The target is a bacterial DUF1801 domain-containing protein.

Target sequence: MGVREEISKIPKLKNIGLALIDYIESLYPGIIFELKTKRWVPSENFVTFTVQHARAQNIVISLRGNPKEFLEFEELPLREGMGYGAYTECTLERANQLPALAMHVRKAYELYSEGSTRDKKHPKITEI

Starting minibinder: MKTKKEEKKEELKQALIDISDMFYGLSKVKKKLAKSLSENQLKTLKELSDVLKKQVKSVWKEFK

Backbone model:
């Protein structure tokens, strides 16, 4: 089962989650999502997420980076994730939250890329 | 079928509502950042806008 297929099983999330996936793919064309247990992990794992079914019907997002790295937006509260401040967590459940989340996903990718591209110079995030 | 046709109509309606709300969120982010936008924030706004425009086109194609 693919990531878009799982998101589409929840009608209230379908358009929101598909826009999230489209945005992540625009950051890194050709990115591949792998389901590990219940968590979607992209091949560049600066962001992971779990689609919550049943009563919750939201997407729990984990971003690489300490919460203090992110400019907080009113509509998308951030909280400390796992790893003693190494990760930031938020919950996507409404369409108006997506642009704030996109800002954070790009920031997380920048932080991830700095860690992985210090030794390499290739245009993954800023070129095209 | 009536039920299947009615479900499709509701899906398109929900898609338009969600897209409208995502554009509203985009507007809010732009306003918050208006005086201090970085190059990367501008790229995010442009890239997300392009994603949303593609979704609008997808919805319009389903009216064929």
């Amino acid at each position: 089962m693919g990531v878009r297929e799982e998101i589409s099983k929840i009608p209230k999330l379908k358009n929101i989650g598909l826009a999230l996936i489209d945005y992540i793919e625009s950051l890194y064309p050709g990115i591949i999502f792998e389901l590990k247990t219940k968590r979607w992990v992209p091949s560049e794992n600066f962001v992971t997420f779990t689609v919550q079914h049943a009563r919750a019907q939201n997407i729990v997002i984990s971003l690489r980076g300490n919460p203090k790295e992110f400019l907080e937006f009113e509509e998308l509260p951030l909280r400390e994730g796992m790893g003693y401040g190494a990760y930031t967590e938020c919950t996507l459940e409404r369409a108006n939250q997506l642009p704030a989340l996109a800002m954070h996903v790009r920031k997380a990718y920048e932080l991830y890329s700095e860690g992985s591209t210090r030794d390499k110079k290739h245009p993954k995030i800023t070129e095209i | 079928m009536k039920t299947k046709k009615e479900e499709k109509k509701e899906e398109l309606k929900q898609a338009l509502i969600d897209i409208s709300d995502m554009f509203y969120g985009l507007s809010k982010v732009k306003k918050k950042l208006a005086k201090s936008l970085s190059e990367n924030q501008l790229k995010t706004l442009k890239e997300l806008s392009d994603v949303l425009k593609k979704q609008v086109k997808s919805v319009w194609k389903e009216f064929k």

All structures and binding changes described here are computed predictions, not laboratory measurements.

Is the Q14→E, Q41→M mutant predicted to bind more strongly than the starting design?

Result: No, it appears to bind far more weakly. Binder position 14, in helix 1, only grazes target N15 before and after, and position 41, in helix 2, stays against target M103. The contacts leave the drop unexplained, and neither substitution is tested alone.

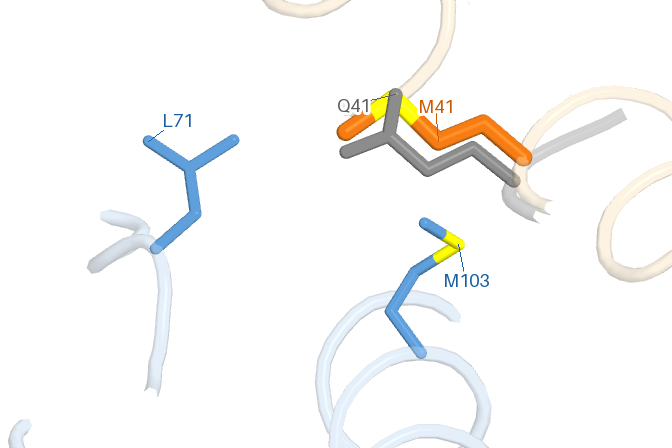
Q41→M near target L71 and M103; close-ups show old side chains gray, new ones orange and target residues blue. Each close-up shows one of several predicted models, with close polar atoms joined by dashes; the text follows the consensus of the predictions, so the two can differ.

Is K28→Y predicted to bind more tightly, more loosely or the same?

Result: About the same. In helix 1, a salt bridge to target E75 gives way to tyrosine packing on that residue. The charge pair seems replaceable.

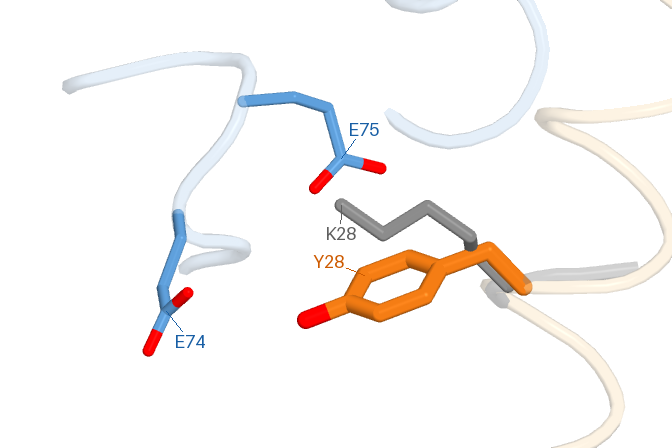
K28→Y beside target E74 and E75.

Does V51→L compromise predicted binding?

Result: No, it looks intact. This helix 2 position keeps target A19 and D22, and the longer leucine also reaches target Y23. Binder T44 and E47 lose their packing on that ring, perhaps cancelling the gain.

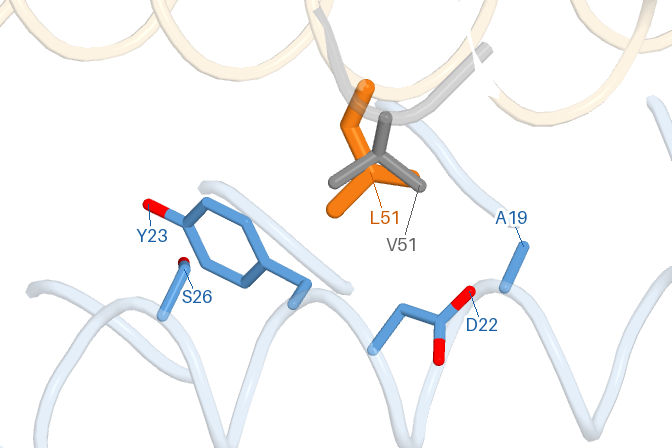
V51→L with target A19, D22 and Y23.

Is the K43→L, L48→H mutant worth synthesizing for tighter binding?

Result: No, it is predicted to bind far worse. In helix 2, L43 still rests on target R106 but removes a pairing of positive charges. H48 adds target L98 and A102 to leucine's contact with P99. A polar ring may suit that greasy patch poorly, though either substitution could be responsible.

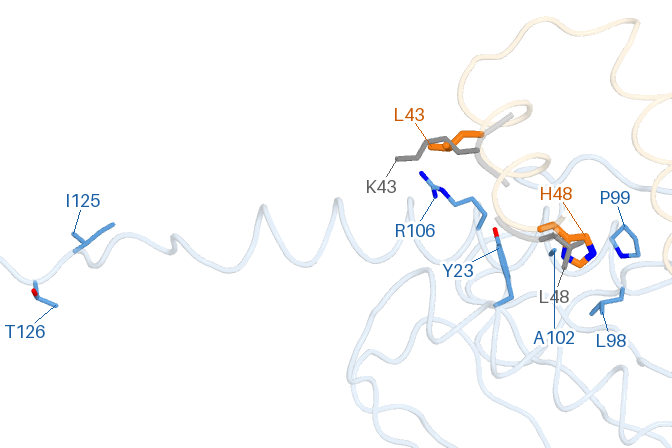
K43→L and L48→H with target L98, P99, A102 and R106.

Does T44→I come out better, worse or tied in predicted binding?

Result: A tie. In helix 2, threonine touches target Y23, A102 and M103, while isoleucine keeps M103 and trades the others for R106. Extra hydrophobic bulk seems only to shift the contacts.

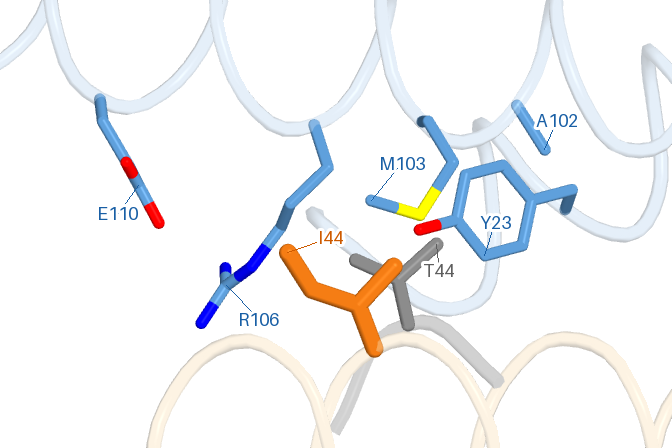
T44→I among target Y23, A102, M103 and R106.

What happens to predicted binding in the K28→R, K32→H mutant?

Result: It goes down. R28 forms salt bridges to both E74 and E75 in a target loop. However, H32 keeps only target F73, losing lysine's packing on L71 and hydrogen bond to the E72 backbone. The shorter reach may outweigh the extra charge pair.

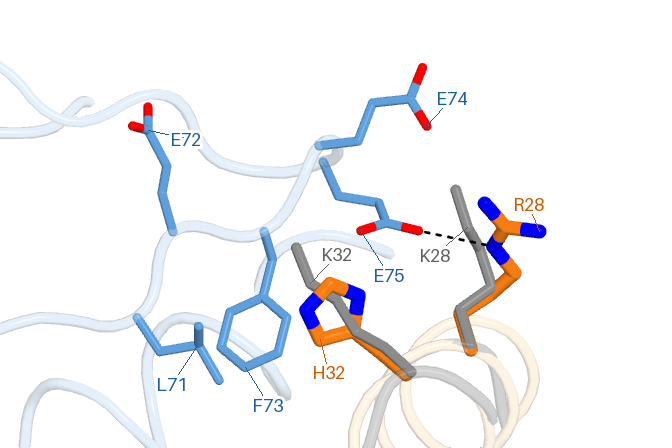
K28→R and K32→H along target residues L71 to E75.

Is the L33→A mutant predicted to bind more strongly?

Result: No, it appears to bind much more weakly. This helix 1 leucine lies against target F73 and M103, and alanine holds neither. Covering these hydrophobic side chains probably matters greatly.

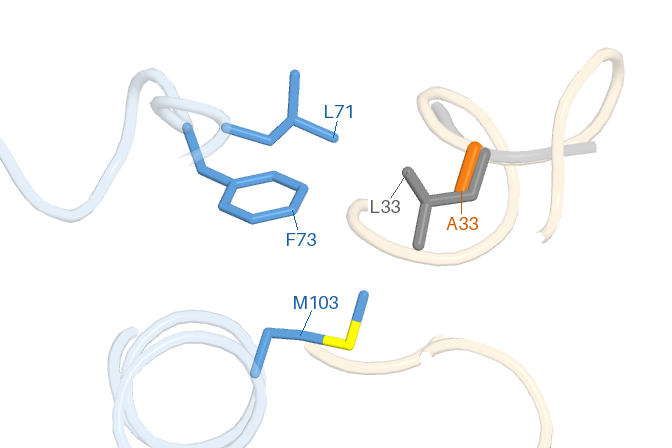
L33→A facing target F73 and M103.

What is the predicted verdict on V29→A: tighter, looser or the same?

Result: Far looser. One turn earlier in helix 1, valine nestles among target F73, P99, A100 and M103. Alanine merely brushes P99 and M103, likely leaving a hollow.

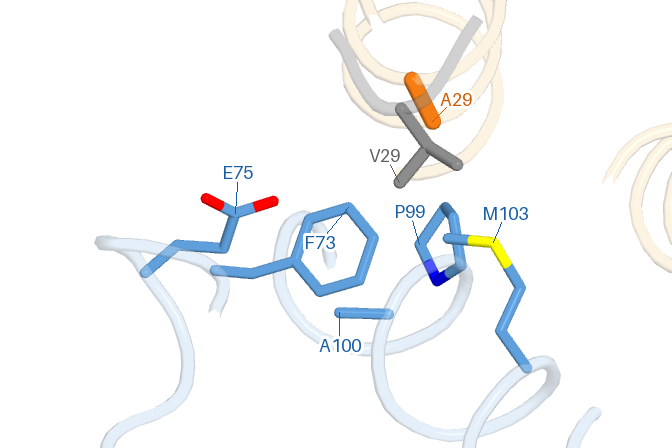
V29→A among target F73, P99, A100 and M103.

Is M22→I expected to compromise binding?

Result: Yes, severely. This helix 1 methionine spans target A19, A95 and L98. Isoleucine keeps A95 and picks up P99 but loses the other two, suggesting that a shorter, branched chain cannot cross the gap.

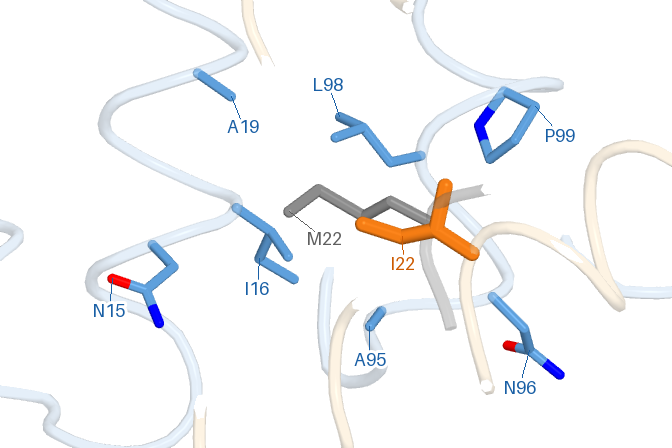
M22→I with target A19, A95, L98 and P99.

Would M22→L be worth making for tighter binding?

Result: No, it is predicted to bind worse, though the drop is smaller than with isoleucine. Leucine gives up all three of methionine's partners and touches only target P99. Hydrophobicity alone seems insufficient here.

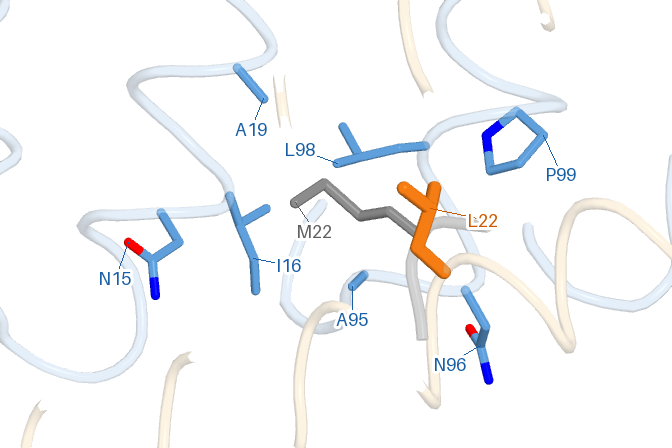
M22→L with target A19, A95, L98 and P99.

Is the K32→R, F63→Y mutant predicted to be better, worse or tied?

Result: Better, and it becomes the current lead. R32 keeps lysine's packing on target L71 and F73, without the backbone hydrogen bond. Position 63, at the end of helix 2, has no lasting target contact either way. The contacts do not explain the gain, so both substitutions carry forward without individual credit.

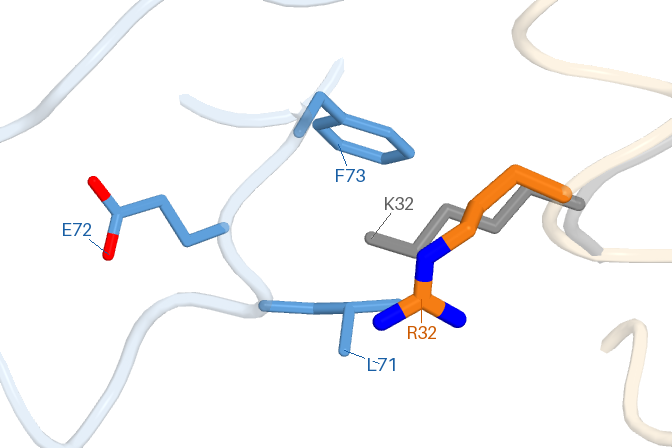
K32→R beside target L71, E72 and F73.

What happens to predicted binding when the current lead takes M22→I and Y24→H?

Result: It falls sharply. I22 touches target A95, L98 and P99 but again misses A19. Nearby in helix 1, H24 loses tyrosine's faint contact with target N96. Since M22→I alone was already costly, it is the likelier cause.

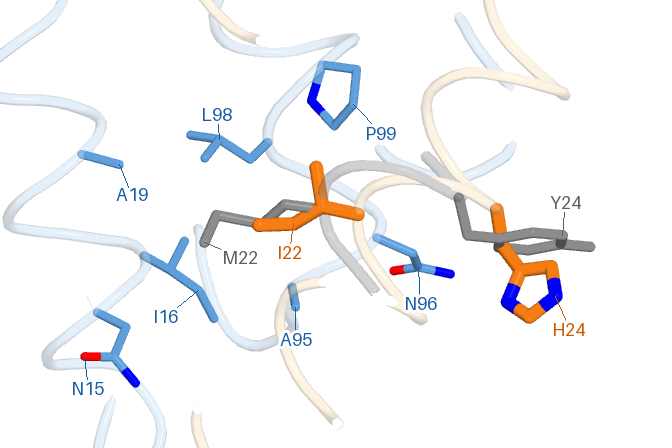
M22→I and Y24→H near target A19, A95, N96, L98 and P99.

Is the G25→Q mutant predicted to bind more strongly?

Result: Yes, it appears to, and it becomes the current lead. Glycine in helix 1 only skims the target, whereas glutamine lies against target A95, N96 and P99. It probably fills empty space and may also steady the helix. Binder R32 takes over from K28 in pairing with target E75.

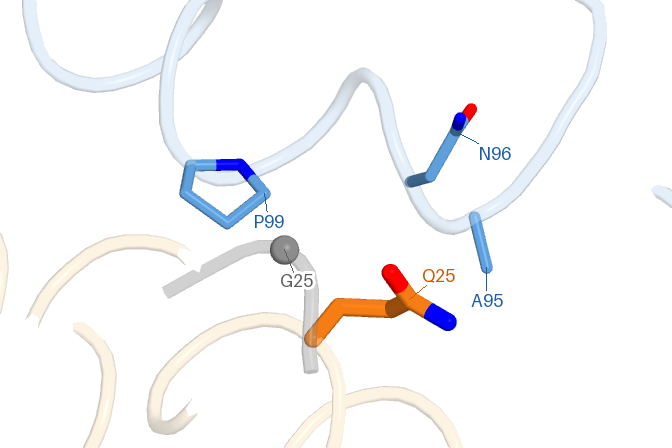
G25→Q against target A95, N96 and P99.

Is the D21→T, E47→M mutant predicted to bind more tightly, more loosely or the same?

Result: More loosely. In helix 1, T21 settles on target A95 and N96, where aspartate only grazed A95. In helix 2, M47 contacts target Y23, S26 and L27 but forfeits glutamate's hydrogen bond to Y23 and salt bridge to R106. The added packing may not repay those polar losses.

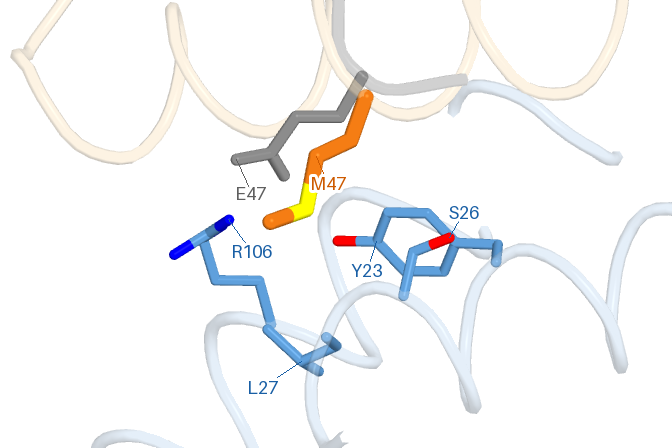
E47→M with target Y23, S26, L27 and R106.

Do F23→R and K43→E compromise predicted binding?

Result: No, it holds about level, and the current lead stays. Binder position 23 makes no stable target contact either way. E43 turns a like-charge pairing with target R106 into a salt bridge, but binder Q25 and L26 slip off target P99, possibly offsetting it.

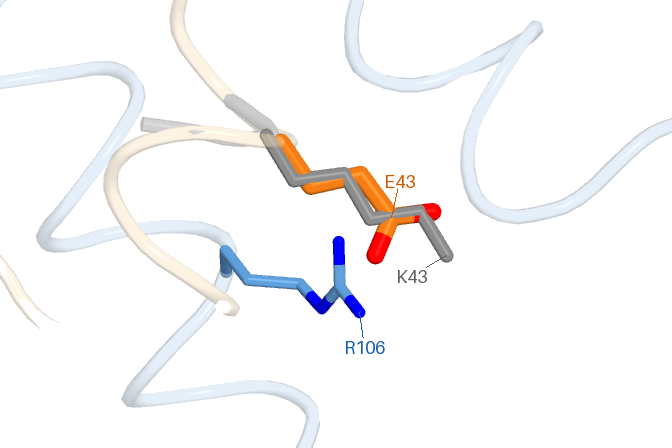
K43→E beside target R106.

Is the L37→P mutant worth synthesizing for tighter binding?

Result: No, it is expected to bind worse. In the loop between the binder's helices, leucine covers target F73 and M103. Proline loses both, and its rigid backbone may also reshape the turn.

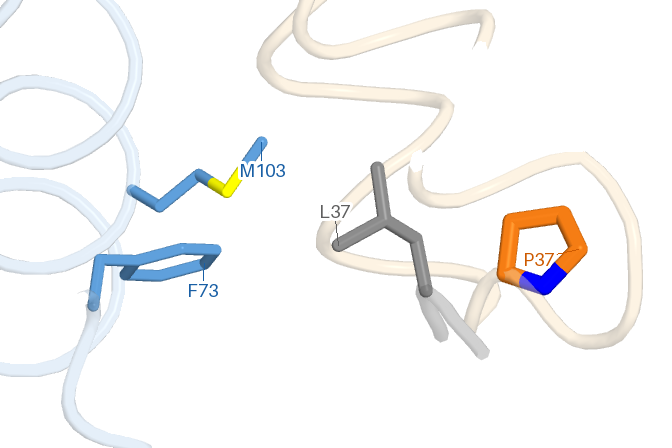
L37→P near target F73 and M103.

How does the L45→T, E47→Q mutant rate in predicted binding: better, worse or tied?

Result: Worse. In helix 2, L45 rests on target P99 and M103, while the smaller, polar threonine just brushes M103. Q47 stays against target Y23 but loses the hydrogen bond to it, and its salt bridge to target R106 becomes a hydrogen bond. Either substitution could account for the decline.

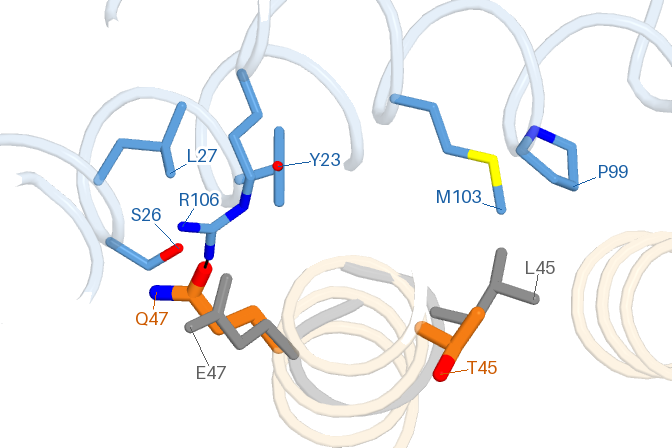
L45→T and E47→Q with target Y23, P99, M103 and R106.

What happens to predicted binding with Q25→S and L45→I?

Result: It drops. Serine retains target N96 and P99 but lets go of A95, and isoleucine retains target M103 but lets go of P99. Both cover less of the target, which plausibly explains the loss.

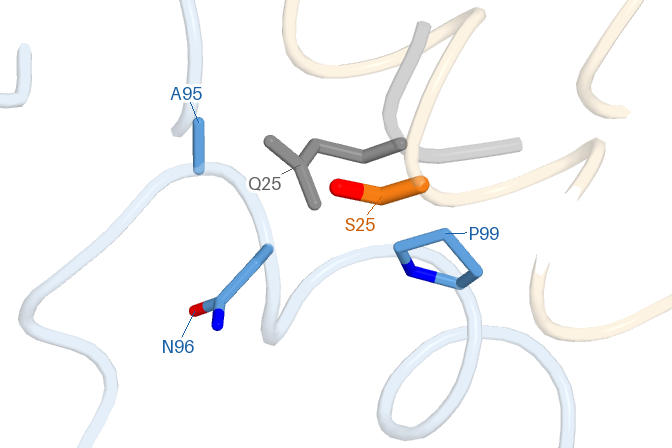
Q25→S with target A95, N96 and P99.

The best design overall combines G25→Q, K32→R and F63→Y. It is predicted to bind far better than the starting design, with a confidently modelled interface.

Final sequence: MKTKKEEKKEELKQALIDISDMFYQLSKVKKRLAKSLSENQLKTLKELSDVLKKQVKSVWKEYK

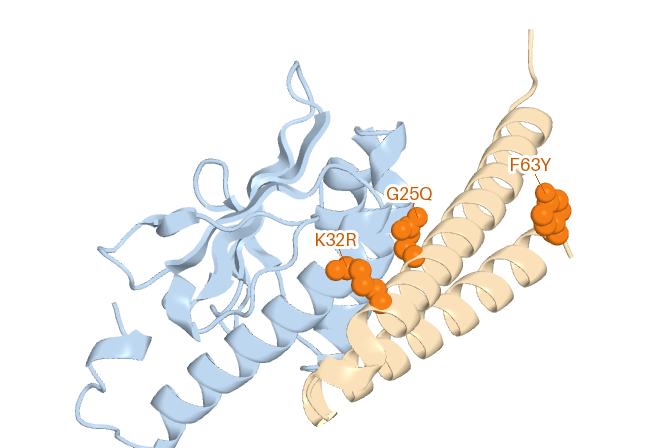
The final complex, with the target pale blue, the binder pale orange and side chains that differ from the start as orange spheres.

The predictions favor a binder that covers the target's hydrophobic surface at F73, L98, P99 and M103 with well-fitted side chains. On the binder, that means valine at 29 and leucine at 33 and 37, and probably at 45 and 48, although those two change only in double mutants. Position 22 favors long, flexible methionine, which reaches target A19 where isoleucine and leucine do not. Position 25 favors glutamine over glycine to fill the space by target A95, N96 and P99.

Around this core, the predictions lean toward a long, positive side chain at binder position 32, beside the target's acidic loop, and glutamate at 47, facing target Y23 and R106, again on evidence from double mutants. Binder positions 28, 43, 44 and 51 each tolerate a substitution without predicted gain. Avoid shrinking the core side chains, branching position 22 or putting proline at 37, and do not assume that an extra salt bridge will raise predicted affinity.